The target is a DNA-binding transcriptional regulator of the MurR/RpiR family: MLPFSSPQTSPSIRDLKQLIAERRIDFPALPEKAMRLLLSQPEIIAFGTLQSVARSCGVSGTTIMRLASRSGYSSFKEMKGAFRQYLISVARMNQ

The starting binder is a nanobody: QVQLQESGGGLVQAGGSLRLSCAASGNTFGLLYMGWYRQAPGKEREFVAAILIRGRASYADSVKGRFTISRDNAKNTVYLQMNSLKPEDTAVYYCASLETEYWGQGTQVTVSS

The two are predicted to dock like this:
Amino acid sequence: MLPFSSPQTSPSIRDLKQLIAERRIDFPALPEKAMRLLLSQPEIIAFGTLQSVARSCGVSGTTIMRLASRSGYSSFKEMKGAFRQYLISVARMNQ
Amino acid sequence: QVQLQESGGGLVQAGGSLRLSCAASGNTFGLLYMGWYRQAPGKEREFVAAILIRGRASYADSVKGRFTISRDNAKNTVYLQMNSLKPEDTAVYYCASLETEYWGQGTQVTVSS
């Protein structure tokens, strides 16, 4: 079941955080640096573009694309969408 | 169906302050997470600050401690108070919501040394 993403189902950020915590997914050093920043400040990608995210994370746009692929997303747009939904769900739970 | 209009930019000396406003109109129910980007000439836009409907704020490291985002839900307006401005803060500032992809004309902030 790992990775559990499918062509019609985007992995949630909550699920991704769990996989990372359980060491069921790993990243090379540069994508790991980027993922750590994005998980700590999801607004960077939710409000960003591929190039602005790359600049904020100190990596290339290609590294951000590799991060998306290794996380189970088919595109940067899909990964950005997952972070946007995560932030919206947090906002709704806080009433 | 939501319109966002930025205002409050201008020319200011380094060390000065400005307050930006973002007025939301149209179907504003569900605007839970609003924020500010900025874009300097020749650069990609970057995140500045965002605020939840219940007032919790998040900031880019480069502005933390100098900028304050706030929200008046009765007026559907978000504010960015910018203090201790530096020349590197010079940019067009855009308001946005996670529920929309508005990228309007923005408001120019120019900080002279």

The site is mostly helical. It joins the target's Glu43, Ile44 and Phe47 with a stretch from Arg84 to Asn94, followed by Gln95 in a loop. The nanobody meets it with its three binding loops, CDR1, CDR2 and CDR3, and with part of its framework. Residues are numbered sequentially along each chain, not by an antibody scheme.

Every structure and binding effect here is a computed prediction, not a measurement. Each trial alters the working design, the best one so far, and is compared with it.

## Trial 1: position 98

What does Leu98→His do in the binder's CDR3?

Result: The variant is a poorer predicted binder. Leu98 lies against the target's Ala46, Phe47, Arg84 and Leu87, and its backbone hydrogen-bonds to Arg84. With histidine, the model finds no reliable placement for the binder. A polar ring probably suits this largely greasy patch less well, and leucine stays.

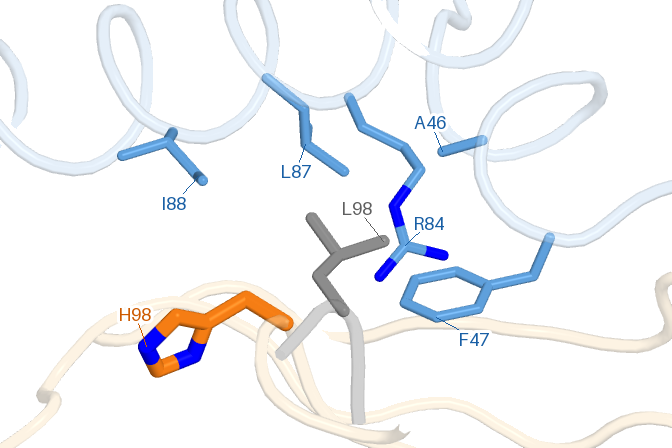
Leu98→His near the target's Phe47, Arg84 and Leu87, with the old side chain gray, the new one orange and target residues blue. Only one of the repeated predictions is pictured each time, with dashes for its possible hydrogen bonds; some don't hold up in repeat predictions, and the text doesn't count them.

## Trial 2: positions 52 and 58

How does CDR2 respond to Leu52→Asn together with Ser58→Tyr?

Result: The modelled interface improves, and both replacements enter the working design. Ser58 touches only the target's Glu43, whereas tyrosine also reaches Ile44 and Phe47. Asn52 gives up leucine's contact with target Ala91. The binder shifts, bringing its Arg54 against target Asn94 and shedding some contacts elsewhere. The ring's wider coverage is a plausible cause, but neither replacement is tested alone.

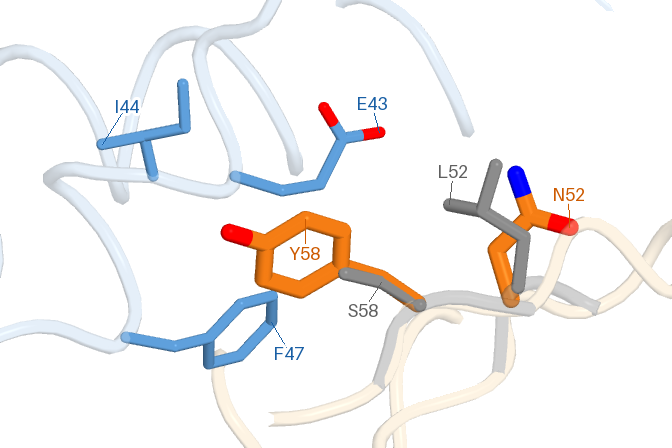
Ser58→Tyr and Leu52→Asn with the target's Glu43, Ile44 and Phe47, the old binder laid onto the new pose.

## Trial 3: position 50

Does adding a hydroxyl through Ala50→Ser matter in CDR2?

Result: Predicted binding is essentially unchanged. Both residues rest on the target's Phe47, so either small side chain seems to fit. The working design keeps alanine.

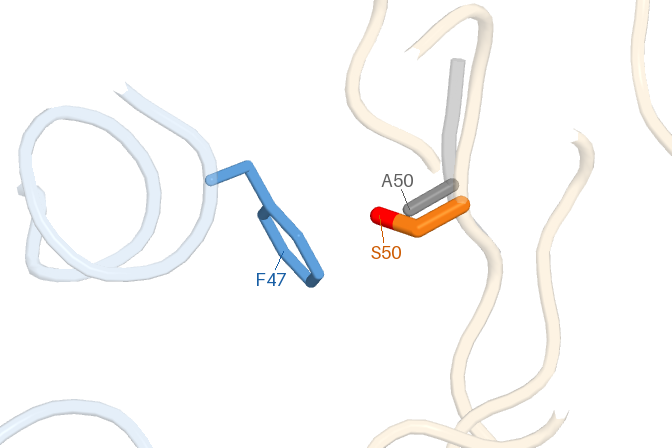
Ala50→Ser beside the target's Phe47.

## Trial 4: position 101

What follows from removing a CDR3 charge with Glu101→Leu?

Result: The replacement is predicted to weaken binding and is dropped. Glu101 only grazes the target's Arg84, while leucine packs against it. Elsewhere, however, the binder loses contacts from Arg54 to target Asn94 and from Tyr58 to target Ile44, along with a salt bridge between its Arg56 and target Glu43. Those losses may outweigh the local gain.

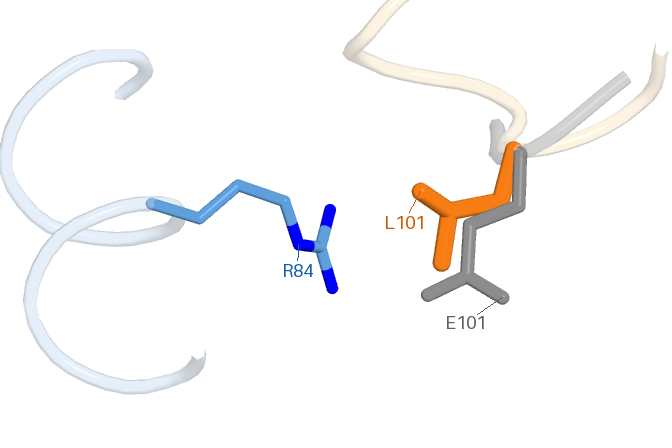
Glu101→Leu beside the target's Arg84.

## Trial 5: positions 58 and 98

How does the binder fare with Tyr58→Asn in CDR2 and Leu98→Trp in CDR3?

Result: It is far less likely to bind, by the model, and neither replacement is kept. Tyr58 and Leu98 both touch the target's Phe47, and Leu98 by now also reaches target Ile88. The variant has no dependable binding pose. Asparagine may cover too little surface and tryptophan may crowd its site, but their effects cannot be separated.

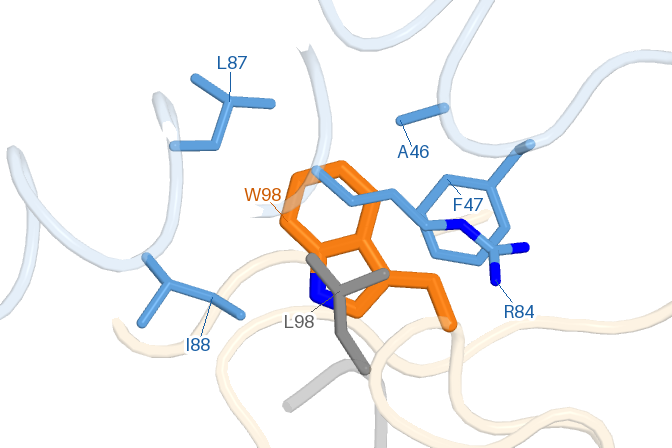
Leu98→Trp with the target's Ala46, Phe47, Arg84, Leu87 and Ile88.

## Trial 6: position 58

What happens when Tyr58→Leu trades the CDR2 ring for a branched hydrocarbon?

Result: The modelled interface deteriorates sharply, so tyrosine stays. The model can no longer place the binder with confidence once tyrosine's packing on target Glu43, Ile44 and Phe47 is removed. Hydrophobicity alone is evidently not enough here, and shape probably matters.

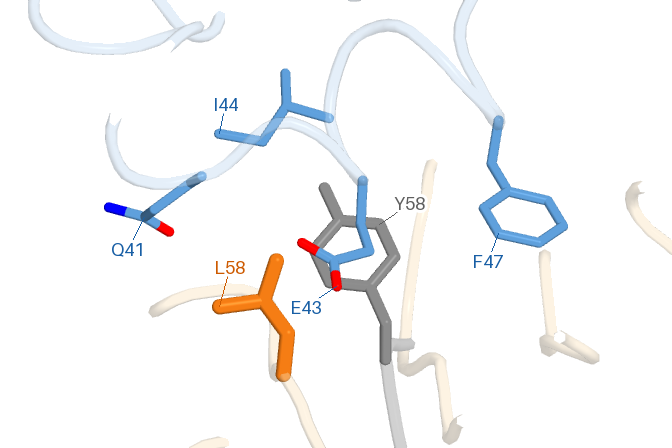
Tyr58→Leu with the target's Gln41, Glu43, Ile44 and Phe47.

## Trial 7: positions 32 and 98

What comes of pairing Leu32→Ile in CDR1 with Leu98→Glu in CDR3?

Result: The pair makes a much poorer predicted binder and is discarded. Leu32 lies on the target's Ala91 and Arg92, and Leu98 sits among target Phe47, Arg84, Leu87 and Ile88. No convincing pose remains afterward. Burying a charge among nonpolar groups is usually costly, even near an arginine, though isoleucine's different branching could also contribute.

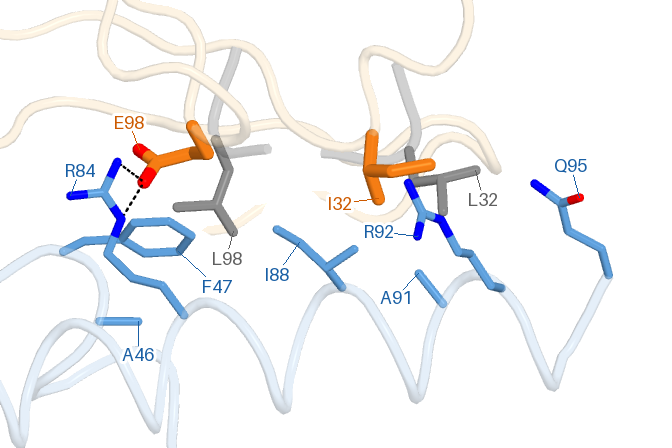
Leu98→Glu and Leu32→Ile with target residues including Phe47, Arg84, Ile88, Ala91 and Arg92.

## Trial 8: position 56

What is the effect of removing a CDR2 side chain through Arg56→Gly?

Result: Binding becomes less likely, by the model. Arg56 forms a salt bridge with the target's Glu43, while glycine makes no lasting contact. Losing the charge pair is a likely cause, and glycine may also loosen the loop. Arginine remains.

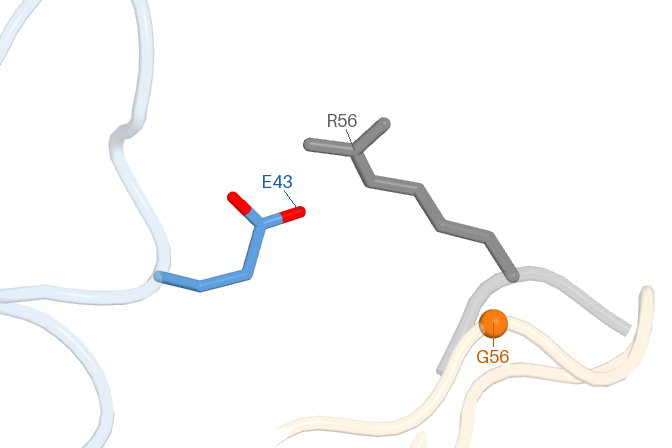
Arg56→Gly beside the target's Glu43.

## Trial 9: position 32

How does shortening a CDR1 side chain with Leu32→Ala turn out?

Result: This variant is a better predicted binder and becomes the working design. Leucine touches the target's Ala91 and Arg92, whereas alanine touches Ile88 and Arg92. The backbone of binder Gly30 gains a hydrogen bond to target Arg92, although binder Arg54 loses its packing on target Asn94. The smaller residue may let CDR1 settle closer to the helix.

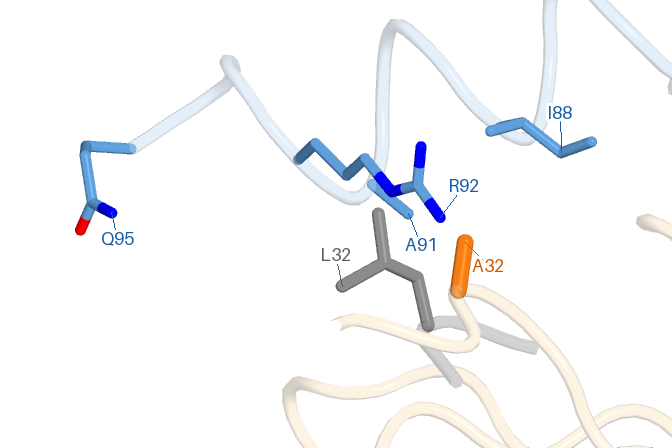
Leu32→Ala with the target's Ile88, Ala91, Arg92 and Gln95.

## Trial 10: positions 33 and 58

Where do Tyr33→Lys in CDR1 and Tyr58→Asn in CDR2 leave the design?

Result: Together they are predicted to weaken binding greatly, and both tyrosines are retained. Tyr33 covers the target's Phe47 and Leu87, and Tyr58 covers its Glu43 and Phe47. Without them, the binder's placement is uncertain. Polar replacements probably leave this hydrophobic surface poorly covered, but the loss cannot be assigned to either one.

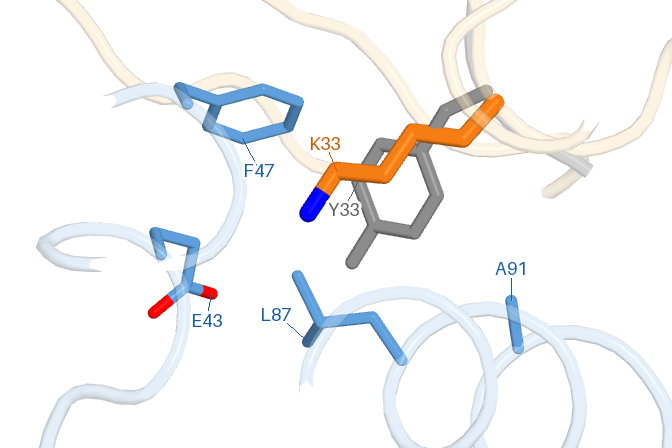
Tyr33→Lys with the target's Glu43, Phe47, Leu87 and Ala91, the variant laid onto the earlier design's pose.

## Trial 11: position 54

What changes when Arg54→Asn puts a short, neutral amide in CDR2?

Result: The binder is more likely to bind, by the model, and asparagine is carried forward. Arg54 only brushes the target's Val90, Ala91 and Asn94. Asparagine hydrogen-bonds to the backbone of Ala91 and packs against target Gln95, which binder Ile53 now touches too. The short amide seems well placed to meet the backbone near the helix end.

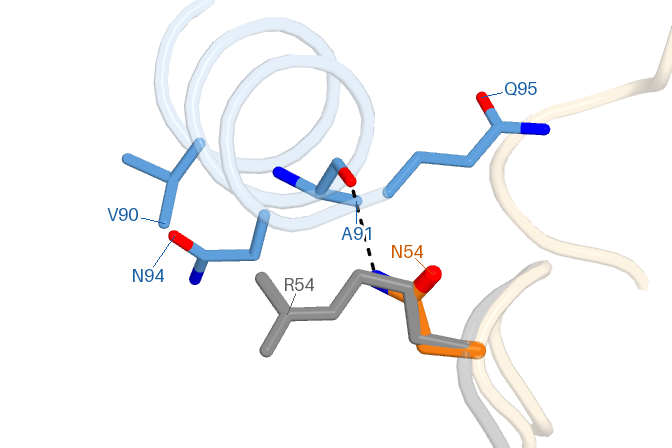
Arg54→Asn with the target's Val90, Ala91, Asn94 and Gln95.

## Trial 12: position 32

With Asn54 in place, what does Ala32→Leu do in CDR1?

Result: The modelled interface deteriorates, and alanine stays. Leucine keeps the contact with target Arg92 but misses Ile88, and binder Glu99 loses its salt bridge to Arg92. The bridge from binder Arg56 to target Glu43, which comes and goes between models, returns without making up the difference. This agrees with trial 9 in suggesting limited room at position 32.

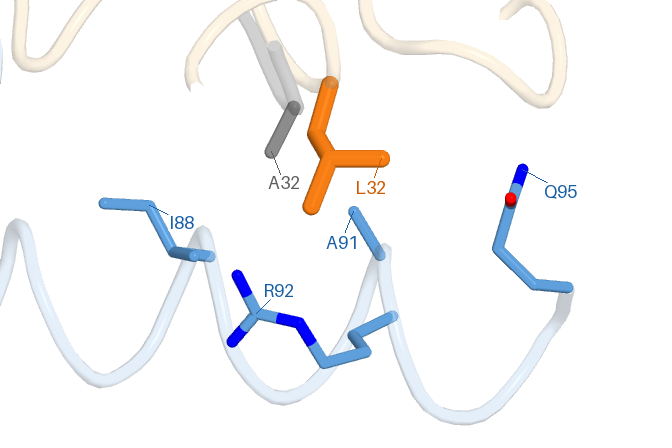
Ala32→Leu with the target's Ile88, Ala91, Arg92 and Gln95.

## Trial 13: positions 30 and 97

How do Gly30→Met in CDR1 and Ser97→Gly in CDR3 affect the binder?

Result: The predicted binding holds about level, and neither is adopted. Position 30 hydrogen-bonds to the target's Arg92 through its backbone, which methionine can do as well as glycine. Position 97 hardly meets target Arg84 in either form. Neither side chain appears to contribute much.

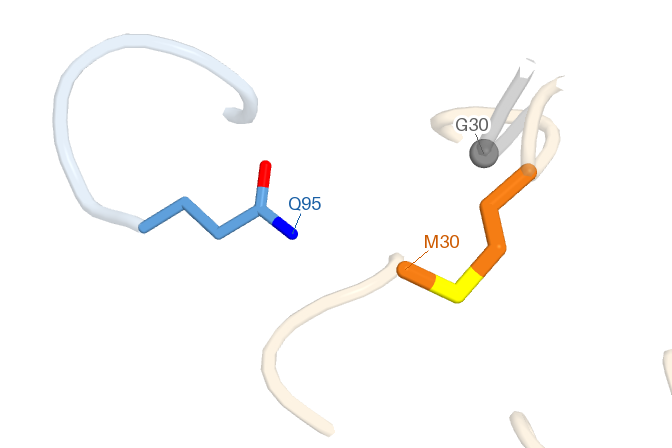
Gly30→Met near the target's Gln95.

## Trial 14: positions 58 and 98

What is the outcome of Tyr58→Thr in CDR2 combined with Leu98→Phe in CDR3?

Result: The combination is a poorer predicted binder and is set aside. Threonine keeps contact with the target's Glu43 but not Phe47. Phenylalanine preserves most of leucine's contacts but loses target Ile88. Binder Tyr37 gains a hydrogen bond to target Arg84, and binder Arg56 pairs with target Glu43. These polar gains apparently do not repay the lost packing, though either replacement could be responsible.

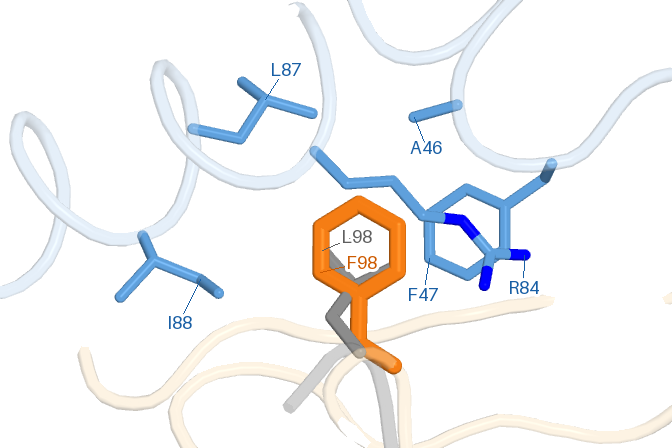
Leu98→Phe with the target's Ala46, Phe47, Arg84, Leu87 and Ile88.

## Trial 15: positions 54 and 99

What do Asn54→Gln in CDR2 and Glu99→Leu in CDR3 bring?

Result: Binding is far less likely, by the model, and the working design stands. The longer glutamine loses asparagine's hold on target Ala91 and Gln95. Leu99 gives up the salt bridge to target Arg92 and lies against Phe47, Leu87 and Ile88. The binder shifts, making new contacts through its Thr28 and Phe29 while losing some from Ala32, Ile53 and Leu98. The lost polar links may have held it in register, but their shares are unknown.

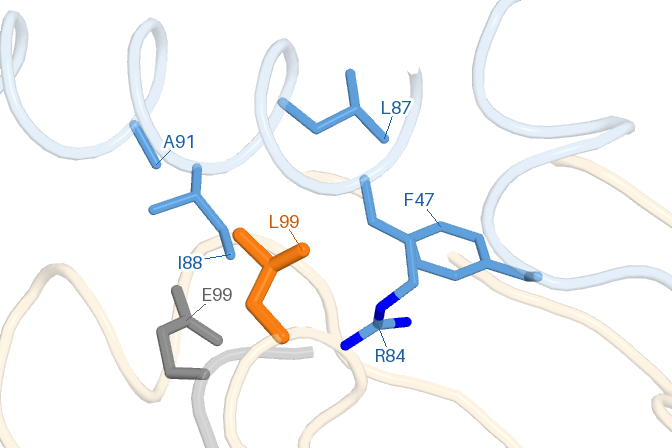
Glu99→Leu with the target's Phe47, Arg84, Leu87, Ile88 and Ala91, the old binder laid onto the new pose.

## Trial 16: positions 33 and 50

How does Tyr33→Trp in CDR1 work out alongside Ala50→Ser in CDR2?

Result: The pair is predicted to strengthen binding, and both are kept. Tryptophan retains tyrosine's packing on target Phe47 and Leu87, reaches Glu43 and hydrogen-bonds to the backbone of Leu87. Ser50 rests on target Phe47 as alanine does. Since serine alone makes little difference in trial 3, tryptophan's larger ring and its NH donor are the likelier source of the gain.

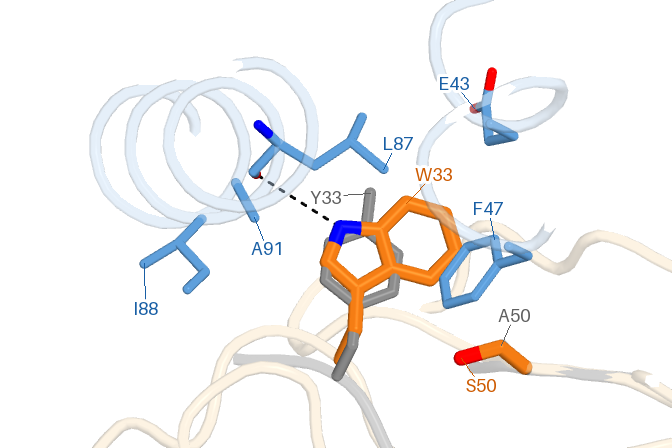
Tyr33→Trp and Ala50→Ser with the target's Glu43, Phe47, Leu87, Ile88 and Ala91.

## What the target wants

The best design carries Leu32→Ala, Tyr33→Trp, Ala50→Ser, Leu52→Asn, Arg54→Asn and Ser58→Tyr. It is a far better predicted binder than the start, with a confidently modelled interface.

Its sequence is: QVQLQESGGGLVQAGGSLRLSCAASGNTFGLAWMGWYRQAPGKEREFVASININGRAYYADSVKGRFTISRDNAKNTVYLQMNSLKPEDTAVYYCASLETEYWGQGTQVTVSS

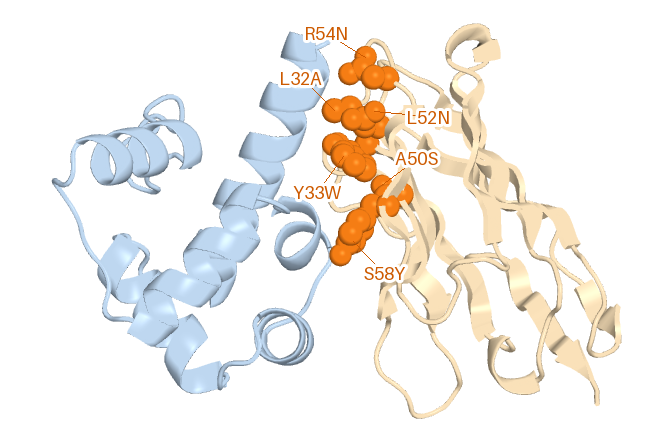
The whole final complex, with the target pale blue, the binder pale orange and side chains that differ from the start as orange spheres.

The predictions favor close coverage of the target's Phe47, Leu87 and Ile88. The binder supplies it with tryptophan at 33, tyrosine at 58 and leucine at 98, supported by its own framework Phe47 and a small residue at 50.

Further along the helix, they favor alanine over leucine at binder position 32, and asparagine at 54 to bond with the backbone of target Ala91. The target's Arg92 is met by the binder's Glu99 and the backbone of Gly30. Binder Arg56 and Glu101 also seem worth keeping, although neither makes a steady contact in the final model.

The predictions argue against polar or charged replacements at 33, 58 and 98, and against larger rings at 98, though most of these are tested only in pairs. They also discourage adding hydrophobic residues indiscriminately, since each variant that introduces leucine at 32, 58, 99 or 101 is a poorer predicted binder.